# Design review: a 75-residue minibinder against a class I SAM-dependent methyltransferase

The target is a class I SAM-dependent methyltransferase from *Streptomyces erythrochromogenes*, possibly a single domain of it. Enzymes of this class transfer a methyl group from S-adenosylmethionine to their substrates.

Target sequence: MLGLRFRRQPRLFRDPLPLPIQHLPEQGITVHPGRAEHLPFPDGAFDAVTASWVLHYTDDPQAAIGEMLRVLDRDDPHARIVLVQGTPDNHMVELLNRHCVLPAGEQDDHQGHLLHLAARQCVEAGLTDVSYRAVDAALVPDPGAPDRQAAQTARILADFWHAHHPDNPAMRASLEQDLLAHYGAGHQAVDDSAVLVTARRP

Starting binder sequence: MSDEELVAKALKALAEALNEKYGAKPEVVFTEEDGKRRITLIQFIISDDKPFIFPGIGGLLLVKQEDNEIKFIEI

Folding the sequences together gives this model.
């Protein structure tokens, strides 16, 4: 259940929220609340499906990938699945695990197997032209003194998965100490390196 | 629409959610290689002016290109 602690709301908050239309519909994008494991669309409805930093938040990643493949028109020669996921050893994930996840008594968040699982399912479904590409990603604080950058970054990271955790203040303080050393050494950002995977028909 | 454009569009949808909820906003840096755009960097720029409530930073973007139909599934 790691990495999903605060997305798995108590039963009272599992009902669909009102659509946050004011936040997302720009340039013709319609927003649907939903579960990736059960998409409310017919077979073959789309020619492209992307998943961006989402698979680790699903209850059943295999079922979610299955639904992405189901709604994809795999007879379309341009059909593809595009995935972006963080590498398991990037600095942001290491900080979250060390200062938040492990102190909360939770298991480490490791995301690398999800890309392998997704690639295998895509290949089994006939999308055998699979490519992997590293993408640099970073969490960037406001310019400023190292102590301000550390406080700013620690707030974001502690609240990332543990905003409502009773130990959040201690997590924030622990992160801030580590991040003060990081920014004090002259670093400009926290690394969040990712992998982009594309699967297509041959 | 290229794979890189799909990712950028998905990140734009995330950027609007992040700007309202998280205090961090993705920006995407491209380079050109053989006439094709390639993502070389994704930056999440921290902002102090938003309350931070984190339900997650991802979603699915589903596209039917010939109908210009784009759907975002909030997970």

Every structure and every binding outcome here is computed; none is measured.

## The site and the starting binder

The target offers a mostly hydrophobic surface built from strand edges, with Val31, Phe41, Phe46, Trp53 and Leu139 among its residues, and Ile156 and Phe160 on a nearby helix. Charge gathers at Arg80, Arg133 and Arg200, and again around Arg155.

The binder's first helix sets Asp3 against Arg80 and Arg200, and Glu4 against Arg133. Its second strand pairs with target residues 136 to 140, its third with 47 to 52, and its fourth with 30 to 34. Ile42, Phe44, Ile46, Leu60, Leu62 and Ile73 supply much of the hydrophobic contact. This starting design is the first current lead.

## Ala10 to Leu, Leu41 to Val, Gly59 to Pro, Leu62 to Phe

Under Ala10 to Leu, Leu41 to Val, Gly59 to Pro and Leu62 to Phe, the interface with the target is predicted to become much weaker. In the current lead, Ala10 on the helix only grazes Thr50 and Ser52, Leu41 lies against Asp136, Gly59 pairs through its backbone with Ser52, and Leu62 fills a pocket of Phe41, Phe46 and Val49. The mutant has no reliable modelled placement, so its new contacts are unknown. Proline suits a paired strand poorly, which may contribute, but the four mutations cannot be separated. The lead stays.

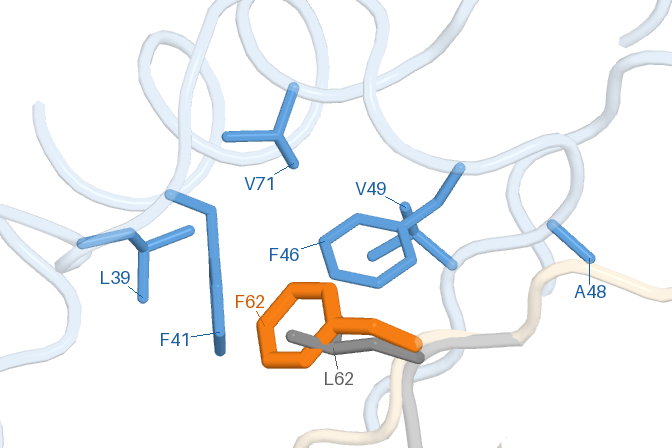
Leu62 to Phe, with the old side chain gray, the new one orange, and target residues including Leu39, Phe41, Phe46 and Val49 blue. These views use one predicted model apiece and draw its polar contacts as dashes; the description keeps to bonds found in a majority of the models.

## Met1 to Gln, Asp3 to Asn

Introduced into this binder, Met1 to Gln with Asp3 to Asn is a predicted setback for binding. Met1 reaches Arg80 through its backbone. Asp3, on the first helix, forms salt bridges with Arg80 and Arg200 and also touches Val82 and Thr198. Asparagine is neutral, so the loss of charge facing two arginines is a likely factor, though the mutant's pose is unreliable and Met1 changes too. The current lead is kept.

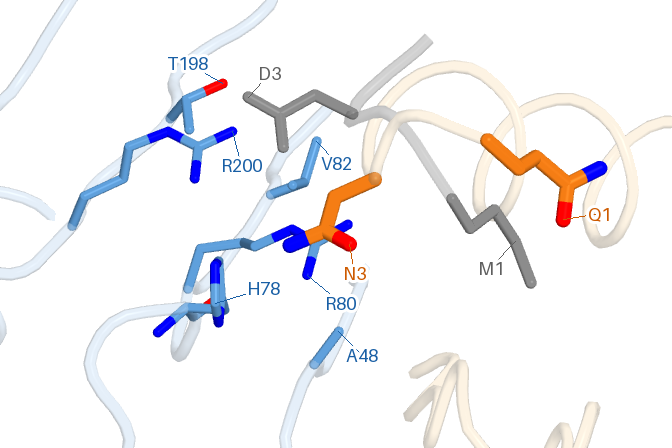
Asp3 to Asn and Met1 to Gln, near target Arg80, Val82, Thr198 and Arg200.

## Leu6 to Phe, Lys9 to Gln

The Leu6 to Phe, Lys9 to Gln mutant should, by prediction, bind the target about as well as the running best. Leu6 sits on the helix against Ala48 and Thr50; Phe6 packs against Arg80 instead. Residue 9 has no steady target contact before or after. The pose shifts: Val7 gains Val82, while Met1 loses Arg80 and Leu60 loses Leu39. These exchanges perhaps balance out. The mutations are not carried forward.

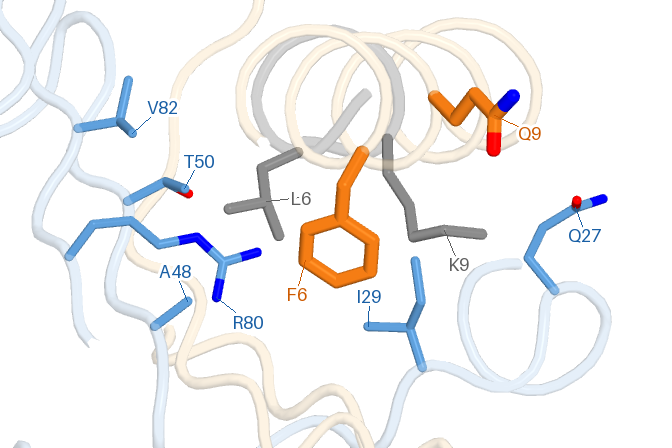
Leu6 to Phe and Lys9 to Gln, with target Ala48, Thr50, Arg80 and Val82 among the residues drawn.

## Ser47 to Val

Under Ser47 to Val, the interface with the target is expected to become weaker. This loop residue only brushes Arg155, as serine or as valine. The pose moves around it: Leu6 loses Ala48 and Leu41 loses Asp136, while Leu18 gains Pro20 and Arg38 gains a salt bridge with Asp136. With losses and gains on both sides, the contacts do not clearly explain the result. The current lead remains.

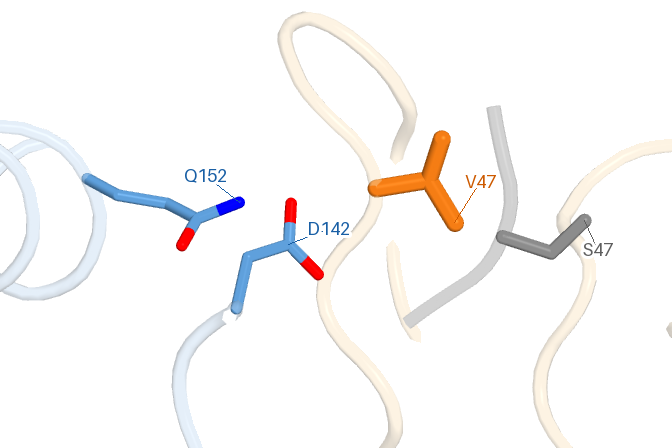
Ser47 to Val, with target Asp142 and Gln152.

## Arg38 to Ile, Ile42 to Met, Ile45 to Val, Leu61 to Ile

Introduced into this binder, Arg38 to Ile, Ile42 to Met, Ile45 to Val and Leu61 to Ile are together a large predicted setback for binding. Arg38 lies beside target Arg133, a like charge. Ile42 packs against Trp53, Val135 and Ala137, Ile45 against Val140, and Leu61 pairs by backbone with Thr50. No dependable pose shows what replaces these contacts. Reshaping several hydrophobic side chains at once may spoil the fit, but no single mutation can be blamed. The lead does not change.

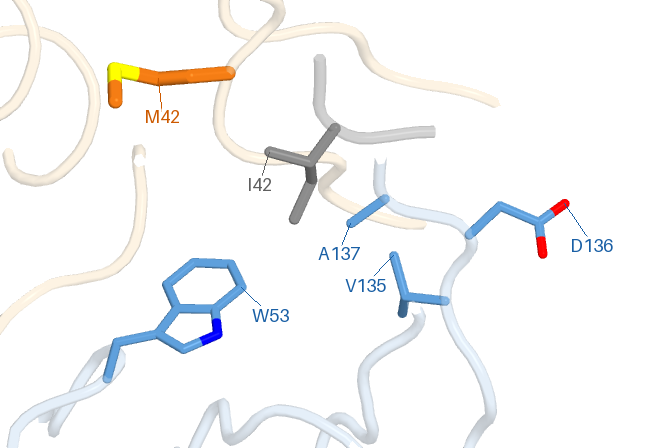
Ile42 to Met, beside target Trp53, Val135, Asp136 and Ala137.

## Asp48 to Leu, Ile53 to Ser, Phe72 to Thr, Ile73 to Thr

The Asp48 to Leu, Ile53 to Ser, Phe72 to Thr, Ile73 to Thr mutant should bind the target far less avidly than the running best, according to the model. Asp48, in a loop, bridges to Arg148 and Arg155 but sits near Asp142. Ile53 has no steady contact. Phe72 pairs through its backbone with Thr30 and His32, and Ile73 packs against His32, Gly34, Leu39 and Phe41. The new placement is uncertain. Threonine is smaller and more polar than isoleucine, a plausible cost at 73, but the mutations arrive together. The current lead stands.

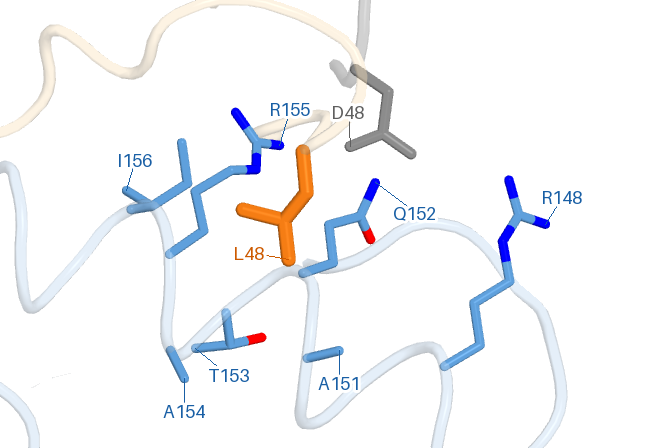
Asp48 to Leu, with target Arg148, Gln152 and Arg155 among the residues drawn.

## Glu4 to Trp, Phe52 to Asn, Pro55 to Asp, Leu61 to Thr

Under Glu4 to Trp, Phe52 to Asn, Pro55 to Asp and Leu61 to Thr, the interface with the target is predicted to become much weaker. Glu4 on the helix forms a salt bridge with Arg133, Phe52 in a loop packs against Ile156 and Phe160, and Leu61 pairs by backbone with Thr50; Pro55 has no steady contact. The mutant's contacts cannot be read reliably. Losing the charge at 4 and the aromatic ring at 52 probably hurts, in shares that remain unknown. The lead is retained.

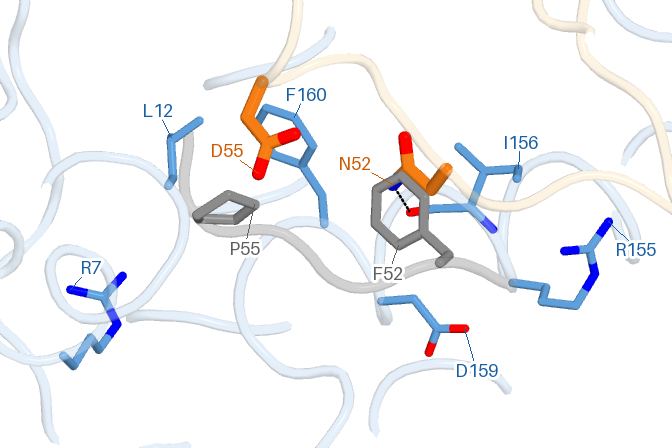
Phe52 to Asn and Pro55 to Asp, near target Arg155, Ile156, Asp159 and Phe160.

## Ala17 to Ile

Introduced into this binder, Ala17 to Ile is a predicted improvement for binding. Alanine at this helix position makes no steady contact with the target, whereas isoleucine packs against Val31. The larger hydrophobic side chain probably helps by covering a hydrophobic neighbour. This mutant becomes the current lead.

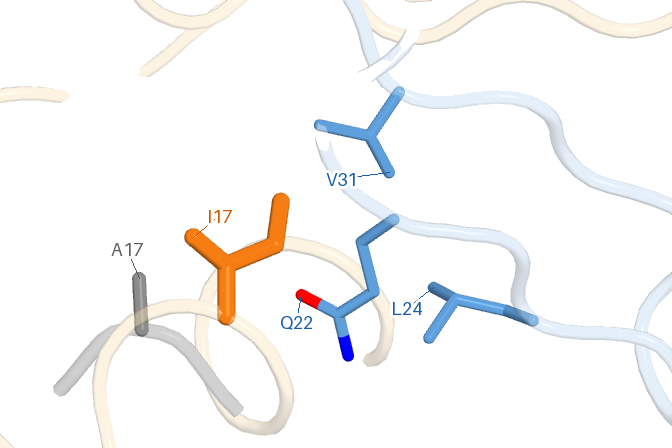
Ala17 to Ile, with target Gln22, Leu24 and Val31.

## Ile46 to Ser, Ile75 to Trp

The Ile46 to Ser, Ile75 to Trp mutant should bind the target less avidly than the running best, by prediction. Ile46, on the second strand, packs against Leu139, Val140, Pro141, Gln152 and Ile156 and pairs by backbone with Val140. Ser46 merely grazes Asp142, Gln152 and Arg155. At 75, tryptophan keeps Val54 and gains Tyr57 but gives up Arg35 and Ala36. The small, polar serine likely leaves a hydrophobic patch uncovered, though the pair is untested apart. The Ile17 design stays in the lead.

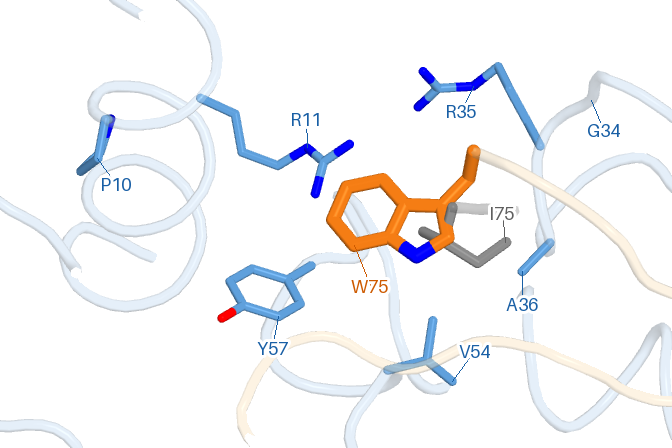
Ile75 to Trp, with target Arg35, Ala36, Val54 and Tyr57 among the residues drawn.

## Ala13 to Ile, Glu74 to Leu

Under Ala13 to Ile and Glu74 to Leu, the interface with the target is predicted to become stronger. Ala13, on the helix, barely meets Leu24 and Ile29; Ile13 packs against Ile29. Glu74 pairs by backbone with His32 and Gly34, and Leu74 keeps that pairing while its side chain adds Leu17. Both mutations add hydrophobic contact, a likely benefit, but their shares are unknown. Both are carried into the new current lead.

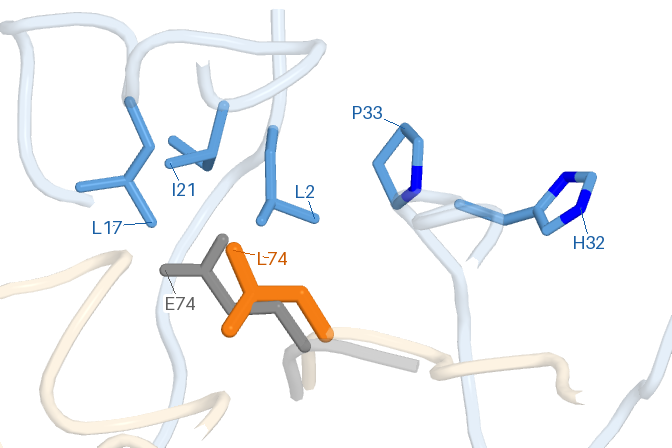
Glu74 to Leu, with target Leu17, His32 and Pro33 among the residues drawn.

## Leu60 to Ser

Introduced into this binder, Leu60 to Ser is a predicted setback for binding. Leu60, on the third strand, packs against Ala36, Leu39 and Ala51. Ser60 makes only slight contact with Thr50, Ala51 and Val54. Lys71 gains His32, but Asp3 loses Thr198 and Glu16 loses Leu24. Serine is probably too small and polar for this hydrophobic spot. Leu60 stays in the lead.

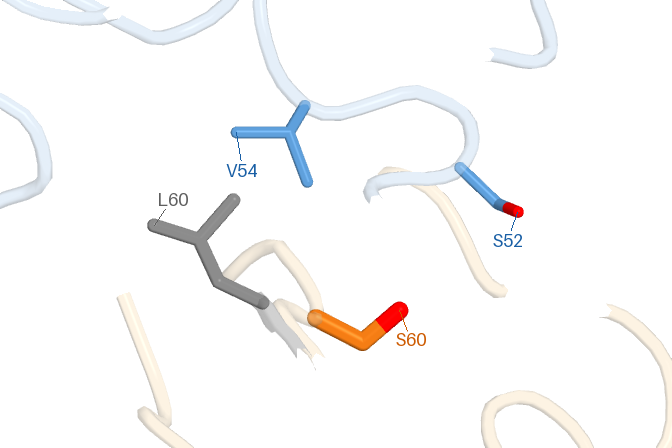
Leu60 to Ser, beside target Ser52 and Val54.

## Ala10 to Arg

The Ala10 to Arg mutant should bind the target far less avidly than the running best, as modelled. Ala10 sits on the helix with only a light touch on Thr50, and the arginine version has no trustworthy pose. A long side chain may simply be too bulky here, which would also fit the earlier group containing Leu10. The current lead keeps its alanine.

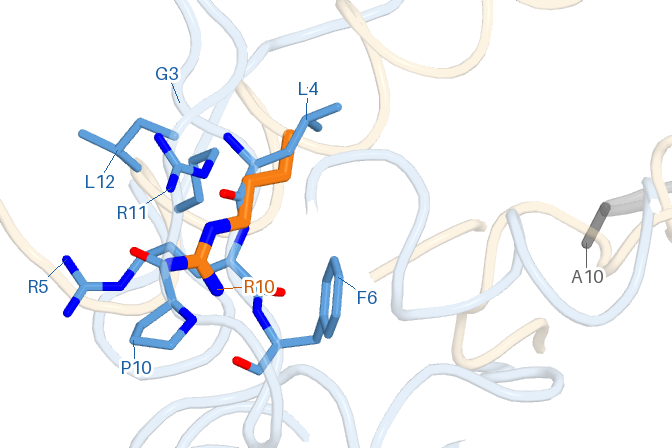
Ala10 to Arg, with target Arg5, Phe6, Arg11 and Leu12 among the residues drawn.

## Ile57 to Phe, Gly59 to Ala, Gln65 to Thr, Lys71 to His

Under Ile57 to Phe, Gly59 to Ala, Gln65 to Thr and Lys71 to His, the interface with the target is predicted to become stronger. Lys71, on the fourth strand, packs against Phe41 and Phe46; His71 keeps both and adds packing and a hydrogen bond to His32. Thr65 retains the backbone hydrogen bond to Asp47 and gains another. Ala59 pairs by backbone with Ser52, where Gly59 makes only light contact. Residue 57 stays marginal. The added polar contacts may help, but credit cannot be divided. All four mutations enter the current lead.

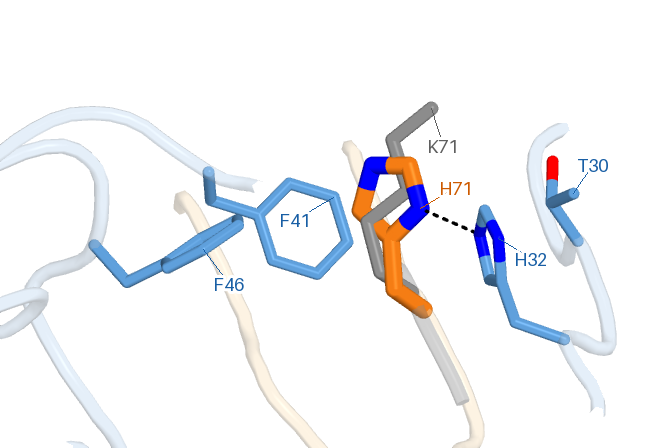
Lys71 to His, with target Thr30, His32, Phe41 and Phe46.

## Gln43 to Leu

Introduced into this binder, Gln43 to Leu is a predicted setback for binding. Gln43, on the second strand, packs against Val140, while Leu43 turns to Leu139. Elsewhere Glu4 loses Leu196 and Leu6 loses Ala48, but Arg38 gains a salt bridge with Asp136 and Glu16 a hydrogen bond to His23. This mixed exchange does not settle the cause. Gln43 remains in the lead.

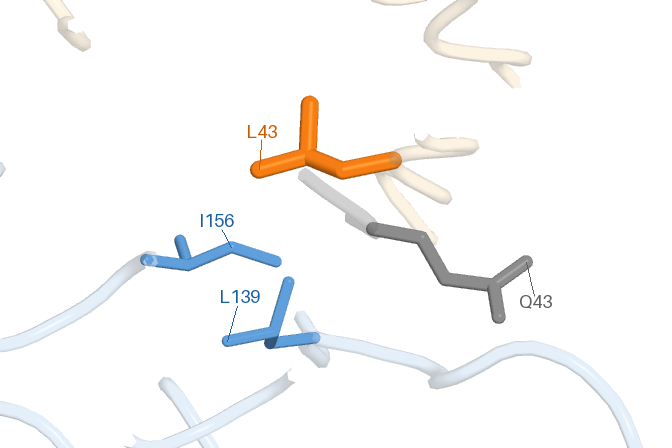
Gln43 to Leu, with target Leu139 and Ile156.

## Leu41 to Lys

The Leu41 to Lys mutant should, by prediction, bind the target just about as the running best does. Leu41, on the second strand, packs against Asp136 and Ala137; Lys41 keeps only Asp136. Lysine's positive charge near that aspartate may offset the lost contact. The current lead is unchanged.

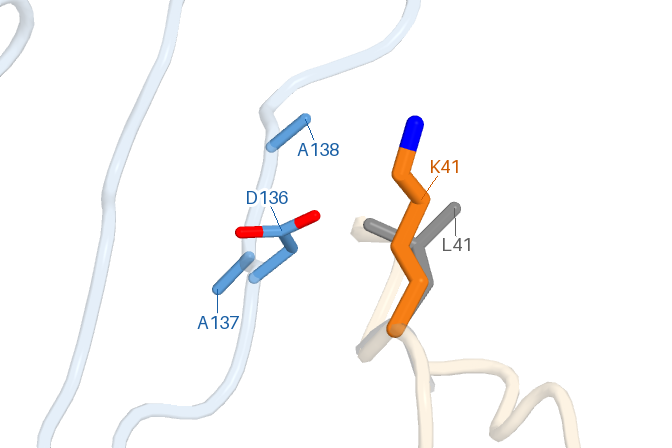
Leu41 to Lys, with target Asp136, Ala137 and Ala138.

## Asp48 to Ser

Under Asp48 to Ser, the interface with the target is predicted to become neither clearly stronger nor clearly weaker. Asp48 bridges to Arg155 and hydrogen-bonds to Gln152, yet lies near the like charge of Asp142. Ser48 gives up those partners and hydrogen-bonds to Asp142. Relief from repulsion may repay the lost salt bridge. The lead keeps Asp48.

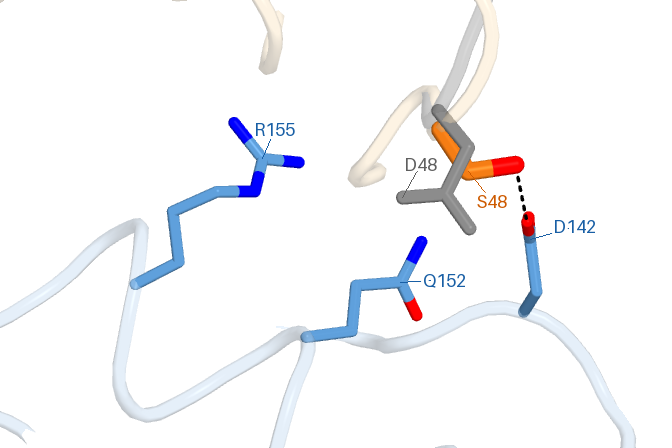
Asp48 to Ser, with target Asp142, Gln152 and Arg155.

## Val63 to Phe

Introduced into this binder, Val63 to Phe is a large predicted setback for binding. Both residues pair by backbone with Asp47 and Ala48 on the target, and Phe63 even adds packing against Ala48 and Thr50. Glu4 loses Leu196, Leu41 loses Ala137 and Asp48 loses its packing on Gln152, but these changes do not explain so large a drop. Val63 stays.

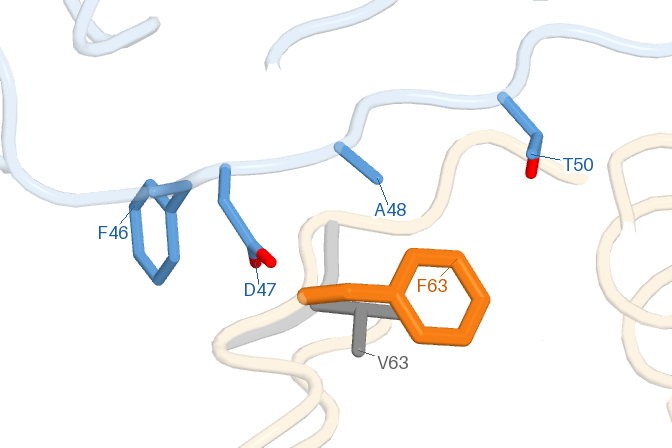
Val63 to Phe, with target Phe46, Asp47, Ala48 and Thr50.

## The overall best design

The best design is the one that took in Phe57, Ala59, Thr65 and His71, on top of Ile13, Ile17 and Leu74. It is predicted to bind far better than the starting binder.

Final binder sequence: MSDEELVAKALKILAEILNEKYGAKPEVVFTEEDGKRRITLIQFIISDDKPFIFPGFGALLLVKTEDNEIHFILI

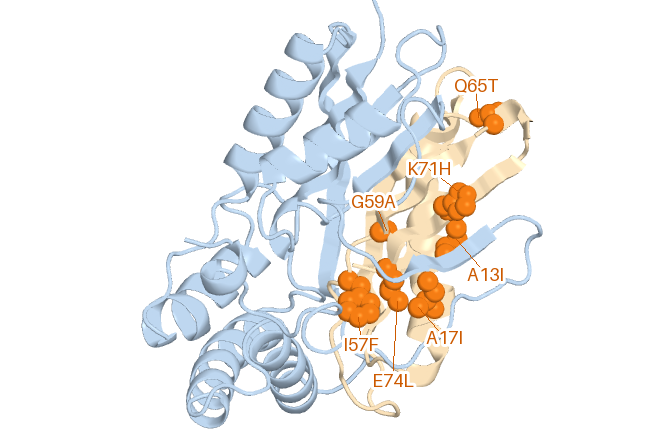
The whole final complex, target pale blue and binder pale orange, with side chains that differ from the start as orange spheres.

## What this target wants from a binder

The predictions favor hydrophobic side chains wherever the binder faces the target's hydrophobic strands. Leu60 has the clearest support, since serine alone weakens the modelled interface. Ile42, Ile46, Phe52 and Ile73 make similar contacts, but were changed only in groups. On the helix, isoleucine at 17 helps by itself; isoleucine at 13 and leucine at 74 help as a pair.

They also favor acidic residues at 3 and 4, facing Arg80, Arg200 and Arg133, although neither was tested alone. The strand pairing at 59, 61, 63, 70, 72 and 74 is worth preserving. His71 and Thr65 add polar contacts to His32 and Asp47, with their individual value unresolved.

Positions 41 and 48 tolerate the single changes to lysine and serine, and position 6 accepts phenylalanine alongside a change at 9. The predictions advise against arginine at 10, phenylalanine at 63, leucine at 43 and valine at 47. For the last three, the contacts leave the reason open, so these are cautions about particular substitutions rather than general rules.